# A helical minibinder against a DnaA C-terminal domain-containing protein

The surface covered by this binder is mostly helical, with a loop at one edge, and mixes hydrophobic patches with charged side chains. It belongs to a Bacteroidota protein, the chromosomal replication initiator DnaA C-terminal domain-containing protein.

Target sequence: MNNGKADYNDLQRCLDKVVGKLGLQKTIRLLDSFIDNAAITLPENSRFRLLTEYVISCAIKVFDLKAEEFFTSRKLEYREARMVCYSLIKKYTDSTYPKIAELFGQNERRVLYFTVKVQDRLSLPEYYREFIIRHDAVERKVIEFIGKLN

Starting binder: MSDVEEYAEEAKKLSLEELKHNVDVFLEFLKPVAEAGNPHGKETAKEAREFLKVALKLIEEKEAQQ

Here is the predicted structure of the unmutated complex.
């Protein structure tokens, strides 16, 4: 597992240290204040649209796809890129599966299925190395962009 | 009120440095959308360009006051 990169577990450990020094309530208030300031900078719907289109555009680039075929192609690379998008949008927004499905013109049960399938693949790096490399490249760009949005 | 108009009102409250950060965000968004050629993102890219125009105008105004 990729334990050397900054991930949610690293964040959790840092937060535990901050909670230890400030207490849980002060830590929560500081995080809520940071979130409120980010929301003031950009309307919520615009932030959502920017983030979701950024995910899609990064996936098209990382998977080296033809953009005009992204939503319709049944080729493996296109399907893999779309399920990466489902997974990342679900992870980094408060979107429901029906909302994600609407964005992609897709059935919500398929979106759920493919989100789970991405997680299964991430747990099997010996079988899905190339997929995981591409997924992580898209995710890295998305995380960096989220950091700038705040 | 449109999202662009809402942004413009809130952006007037931003400092010069915050506005420069906003410009960086909009440019970072527009770059991969343009490079990917993503037609699904066309309307959102148009919106981001309008946000960018607003931020750049406000930067120009604030710098002229210096």
């Amino acid at each position: 597992m990729n334990n050397g990169k900054a991930d949610y577990n690293d964040l959790q450990r840092c937060l535990d240290k901050v909670v230890g020094k400030l207490g849980l309530q002060k830590t929560i208030r500081l995080l809520d204040s940071f979130i409120d300031n980010a929301a003031i900078t950009l309307p919520e719907n615009s932030r959502f649209r920017l983030l979701t289109e950024y995910v899609i555009s990064c996936a098209i680039k990382v998977f080296d796809l033809k953009a005009e075929e992204f939503f319709t192609s049944r080729k493996l690379e296109y399907r893999e890129a779309r399920m990466v998008c489902y997974s990342l949008i679900k992870k980094y927004t408060d979107s429901t599966y029906p909302k994600i499905a609407e964005l992609f013109g897709q059935n919500e049960r398929r979106v759920l299925y493919f989100t789970v399938k991405v997680q299964d693949r991430l747990s099997l790096p010996e079988y899905y190395r190339e997929f995981i490399i591409r997924h992580d490249a898209v995710e890295r760009k998305v995380i960096e962009f989220i950091g700038k949005l705040n | 009120m449109s999202d662009v108009e809402e942004y413009a009102e809130e952006a007037k409250k931003l400092s010069l440095e915050e506005l420069k950060h906003n410009v960086d965000v909009f440019l970072e968004f527009l770059k991969p959308v343009a490079e990917a050629g993503n037609p699904h993102g066309k309307e959102t890219a148009k919106e981001a360009r309008e946000f960018l125009k607003v931020a750049l105008k406000l930067i120009e105004e604030k710098e002229a006051q210096q």

All structures were computed, and every outcome reflects a predicted interface rather than a measured affinity. Each trial made replacements in the binder and was compared with the parent sequence, the best design up to that point.

## Tyr7 to Asp, Phe26 to Ser, His40 to Asn

These replacements gave a far poorer predicted binder, with no reliable placement on the target. Tyr7 in helix 1 and Phe26 in helix 2 had both covered target Leu42, while His40 in helix 3 had hydrogen-bonded to target Glu53. Small polar residues probably left the leucine uncovered, though the three effects could not be separated.

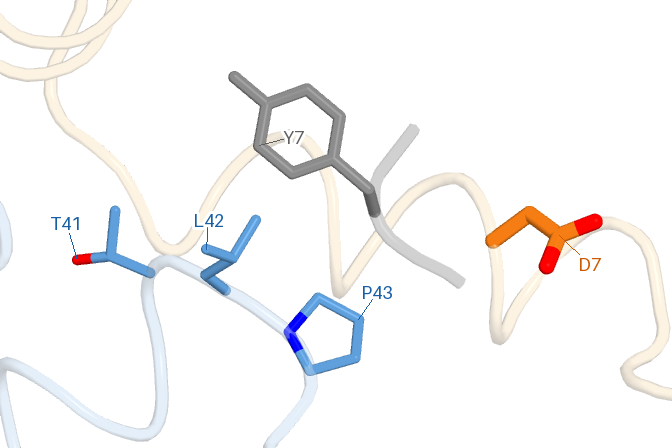
Tyr7 to Asp overlaid on the parent pose near target Thr41, Leu42 and Pro43, with the old side chain gray, the new orange and the target blue. Here and below, any dashes link polar atoms that lie close in one sampled model; some don't hold up in repeat predictions, and the text doesn't count them.

## Glu35 to Val

Valine was predicted to weaken binding. Like the glutamate, it touched target Lys61 from helix 2, so the contacts did not explain the loss. Removing a negative charge beside the lysine was a plausible cause.

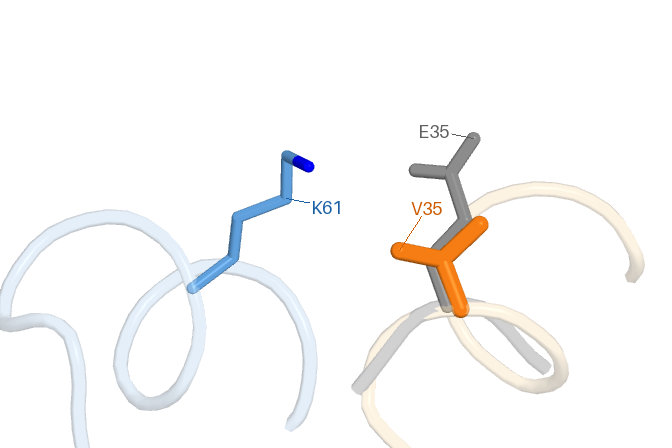
Glu35 to Val beside target Lys61.

## Phe51 to Val

Predicted binding fell sharply, and the pose became uncertain. From helix 3, Phe51 had rested against target Leu42 and Ser46. Valine is also hydrophobic, but was probably too short to fill that space.

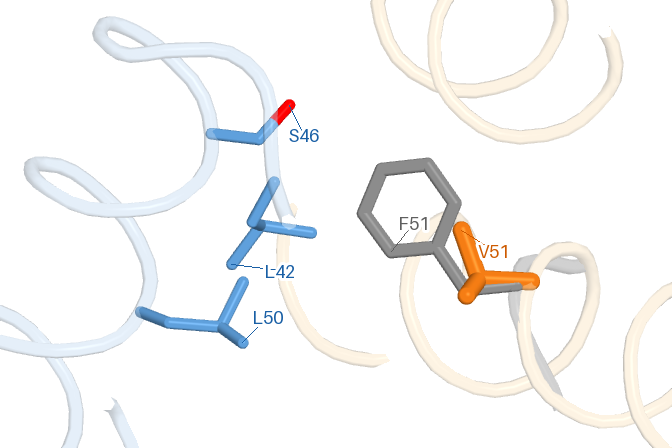
Phe51 to Val overlaid on the parent pose near target Leu42, Ser46 and Leu50.

## Glu6 to Arg, Tyr7 to Phe, Asn38 to Gly

This variant was a much poorer predicted binder and could not be placed confidently. Glu6 and Tyr7 had touched target Pro43 and Leu42, respectively. Asn38, in the loop between helices 2 and 3, had hydrogen-bonded to target Glu53 and Ser57. Glycine cannot supply those side-chain bonds, which may have contributed.

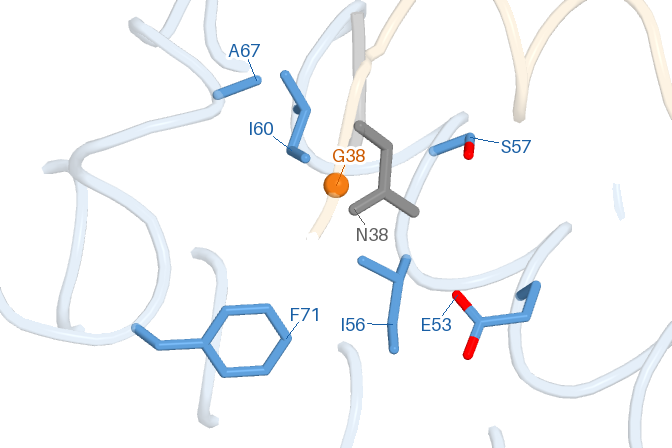
Asn38 to Gly overlaid on the parent pose near target Glu53, Ser57 and Ile60.

## Tyr7 to Asp, Phe26 to Arg

The pair was predicted to weaken binding greatly, leaving no dependable pose. Both rings had contacted target Leu42, and Phe26 also reached target Leu50. Charged groups were presumably ill suited to these greasy surfaces.

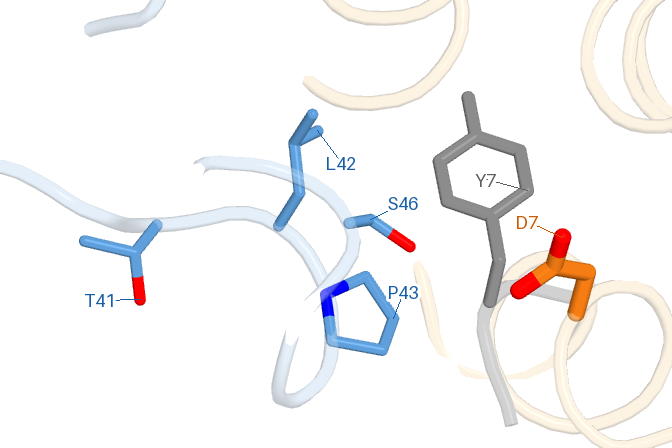
Tyr7 to Asp near target Thr41, Leu42, Pro43 and Ser46.

## Ala36 to Leu

Leucine made a poorer predicted binder. It kept alanine's contacts with target Ser57 and Ile60, but binder Asn38 lost its hydrogen bond to Ser57 while gaining contact with target Ala67. Binder Glu35 and Asp24 also lost their links to target Lys61 and Lys148, respectively. The extra bulk at the end of helix 2 apparently displaced its neighbours.

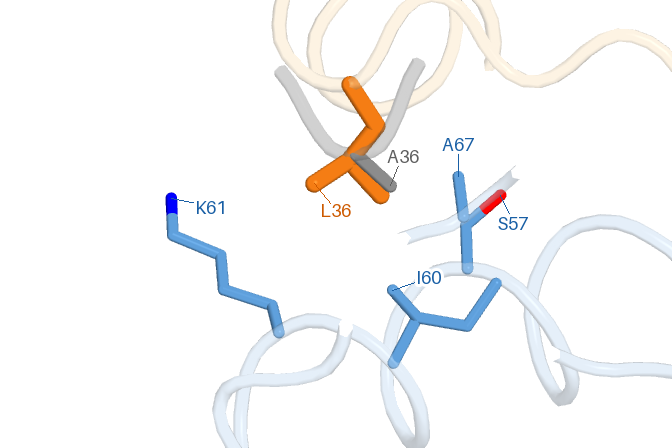
Ala36 to Leu among target Ser57, Ile60, Lys61 and Ala67.

## Asp3 to Asn, Phe26 to Asp, Phe51 to Tyr

Together these gave a far poorer predicted binder with an unresolved pose. Asp3 had formed a salt bridge with target Arg49, which neutral asparagine cannot do. The other replacements brought a charge and a hydroxyl to positions that had covered target Leu42. Any of them could have been costly.

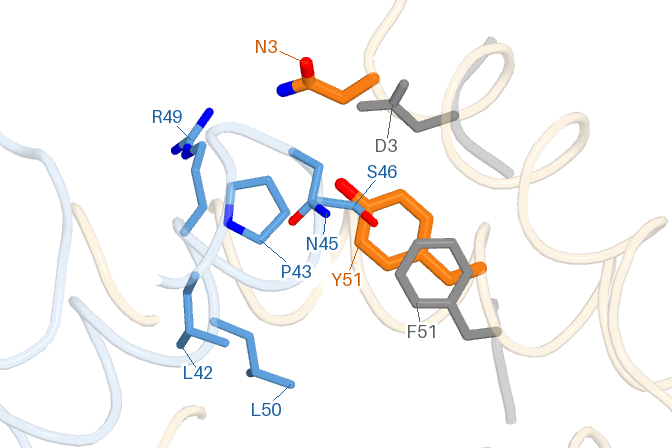
Phe51 to Tyr and Asp3 to Asn near target Leu42, Ser46 and Arg49.

## Glu6 to Ile, Glu10 to Arg

These helix 1 replacements were predicted to strengthen binding and were carried forward. Ile6 kept the contact with target Pro43, now through a wholly nonpolar side chain. Glu10 had made no persistent contact, whereas Arg10 reached target Thr41 and hydrogen-bonded to the backbone of target Leu42. Arginine's length and hydrogen-bond donors suit exposed loop carbonyls, though either replacement could have driven the gain. Binder Asp24 lost its salt bridge to target Lys148.

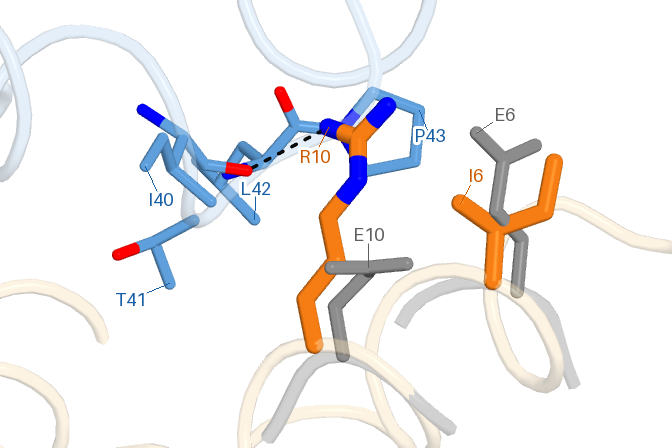
Glu10 to Arg and Glu6 to Ile beside target Ile40, Thr41, Leu42 and Pro43.

## Asn22 to Ser, Ala34 to Ser, Gly41 to Ala

The result was a better predicted binder, which became the parent sequence. Asn22 had only grazed target Thr41, and neither new serine in helix 2 made a lasting contact. In helix 3, binder Gly41's backbone hydrogen bond to target Glu53 gave way to packing between Ala41 and that glutamate. Alanine might also have steadied the helix, but the contacts did not establish which replacement helped.

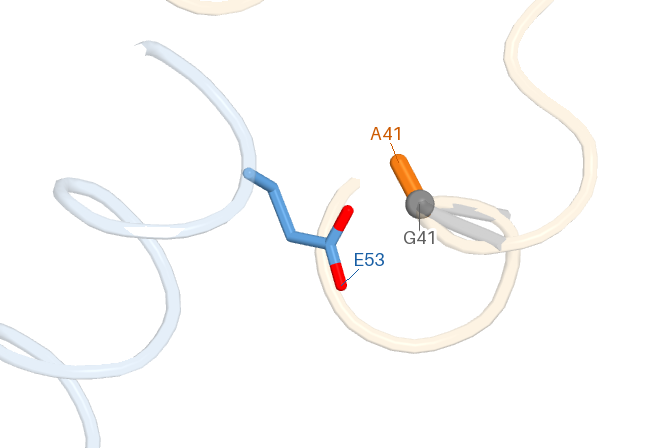
Gly41 to Ala beside target Glu53.

## Ile6 to Met, Phe29 to Met, Glu47 to Lys

This combination was predicted to weaken binding substantially. Met6 still touched target Pro43. Met29, in helix 2, kept target Leu50 and Phe145 but lost the ring's contacts with target Glu53 and Tyr54. Lys47, in helix 3, gave up a hydrogen bond to target Ser46 and a salt bridge to target Arg49, which also lost binder Asp3. Thinner packing and charge repulsion were both plausible causes.

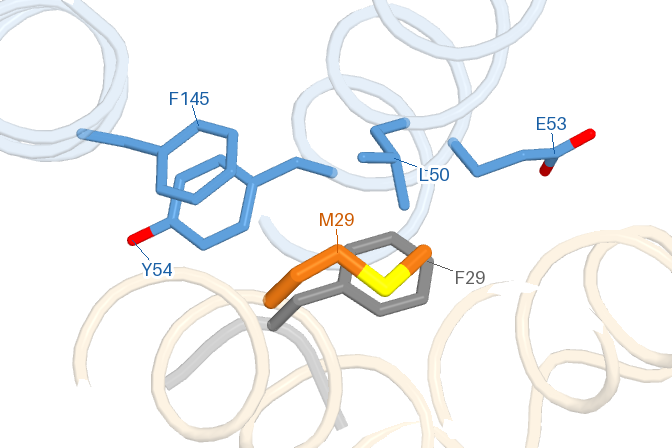
Phe29 to Met among target Leu50, Glu53, Tyr54 and Phe145.

## Tyr7 to Phe, Glu35 to Asp, Ala41 to Tyr

A far poorer predicted binder resulted, without a trustworthy pose. Tyr7 had touched target Thr41 and Leu42, and Glu35 had by now formed a salt bridge with target Lys61. Their replacements were conservative, whereas tyrosine added considerable bulk where binder Ala41 had met target Glu53. Crowding there was a reasonable but unproven explanation.

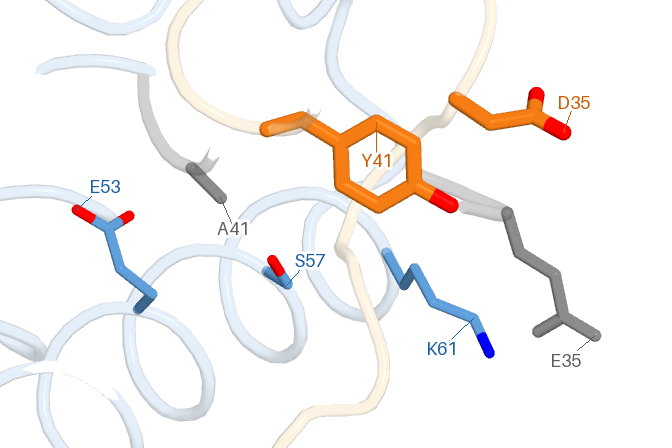
Ala41 to Tyr and Glu35 to Asp overlaid on the parent pose near target Glu53, Ser57 and Lys61.

## Val33 to Glu, Asn38 to His, Pro39 to Tyr

Predicted binding was much weaker. Val33 had brushed target Glu53 and Ser57, and binder Pro39 had met target Ala67, but neither successor held a contact. His38 lost asparagine's hydrogen bonds to Glu53 and Ser57. Nearby binder residues also released target Tyr54 and Lys61, suggesting that the whole turn fitted less well.

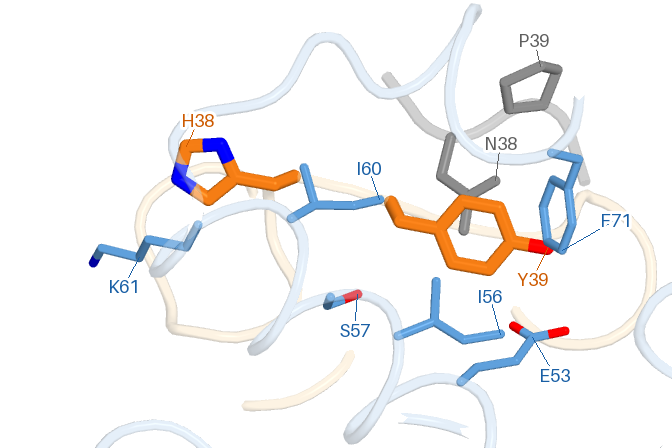
Asn38 to His and Pro39 to Tyr near target Glu53, Ser57 and Ile60, with the old binder overlaid on the new pose.

## Val33 to Tyr

Tyrosine alone was predicted to weaken binding severely, and no convincing pose emerged. Valine's faint contacts with target Glu53 and Ser57 hardly accounted for this. The ring may have crowded the interface or disturbed the binder's own packing around helix 2.

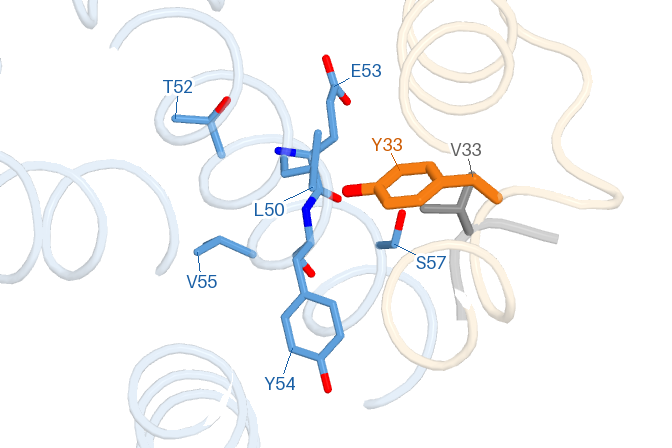
Val33 to Tyr overlaid on the parent pose near target Glu53, Tyr54 and Ser57.

## Pro32 to Leu

Leucine gave a better predicted binder and was kept. Proline had touched only target Tyr54, while Leu32 also reached target Ser57 and Lys61, although binder Glu28 lost contact with target Phe145. The longer side chain probably filled available space, and removing proline may have regularized helix 2.

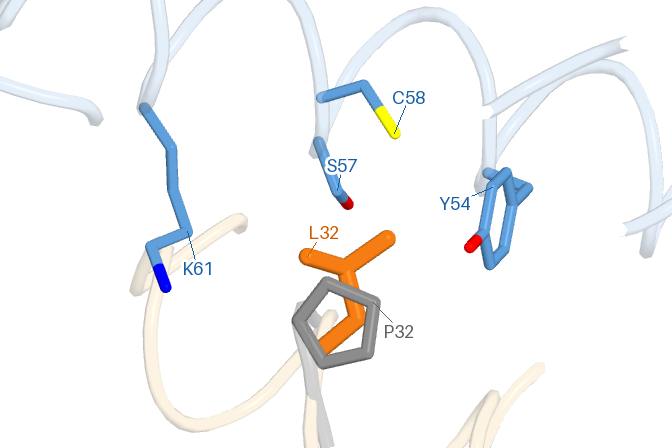
Pro32 to Leu among target Tyr54, Ser57, Cys58 and Lys61.

## Leu32 to Thr, His40 to Lys, Phe51 to Lys

These replacements were predicted to weaken binding greatly. Thr32 no longer reached target Lys61. Binder His40 had engaged target Glu53, Phe71 and Leu103, but lysine kept only Phe71. Lys51 hydrogen-bonded to target Ser46 but left target Leu42, and binder Arg10 lost its bond to that leucine's backbone. The damage appeared to be spread across the interface.

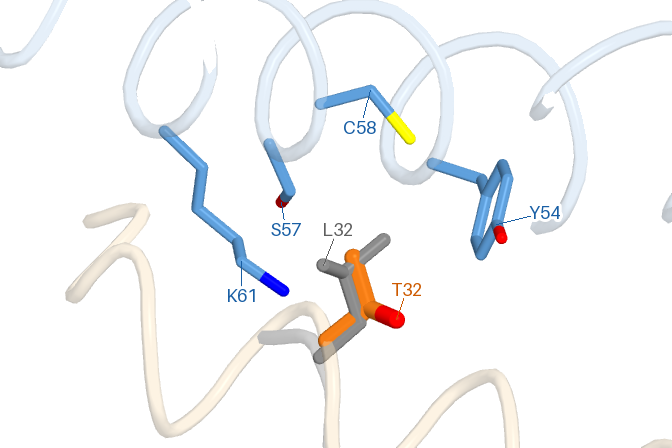
Leu32 to Thr among target Tyr54, Ser57, Cys58 and Lys61.

## Glu35 to Tyr, His40 to Lys

The pair made a poorer predicted binder. Tyr35 touched target Lys61 without the salt bridge, and binder Leu32 lost that lysine. Binder Lys40 kept target Phe71 and hydrogen-bonded to the backbone of target Leu103, but again abandoned target Glu53. Opposite charge alone evidently did not reproduce histidine's fit.

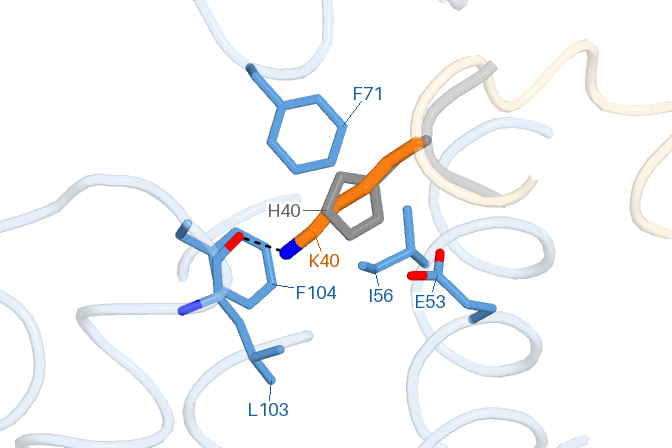
His40 to Lys near target Glu53, Phe71 and Leu103.

## What the predictions favor at this surface

The best design combined Glu6 to Ile, Glu10 to Arg, Asn22 to Ser, Ala34 to Ser, Gly41 to Ala and Pro32 to Leu. It was a far better predicted binder than the start, with a confidently modelled interface.

Final binder: MSDVEIYAERAKKLSLEELKHSVDVFLEFLKLVSEAGNPHAKETAKEAREFLKVALKLIEEKEAQQ

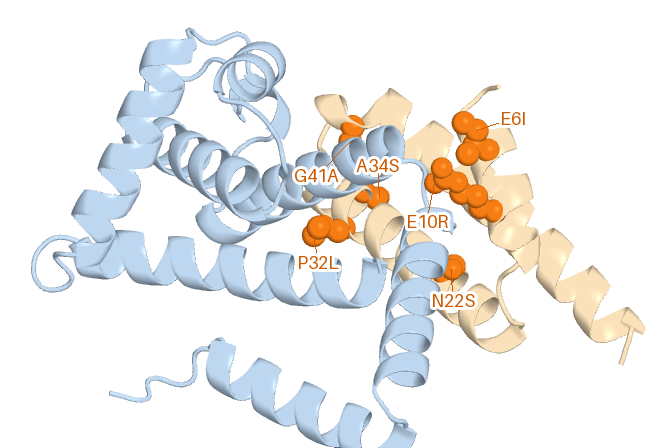
The final complex, with the target pale blue, the binder pale orange and side chains that differ from the start as orange spheres.

The predictions favor aromatic cover for the target's hydrophobic surface: binder Tyr7, Phe26 and Phe51 around target Leu42, and binder Phe29 across target Leu50, Tyr54 and Phe145. Leucine suits binder position 32. Single replacements support Phe51 and Leu32, while the other assignments rest on combined replacements and contacts. Along the target loop, nonpolar Ile6 and the backbone hydrogen bonds of Arg10 were favored as a pair.

Around this core, the models favor acidic residues facing target bases: binder Asp3 and Glu47 at Arg49, Glu35 at Lys61, and the untested Glu28 at Lys148. Binder Asn38 and His40 supply hydrogen bonds to target Glu53, and every variant that replaced either fared worse.

The predictions argue against shrinking the aromatic residues or making them polar, removing those acidic charges, or adding bulk at binder positions 33, 36 and, less certainly, 41, where valine, alanine and alanine appear to fit the space available.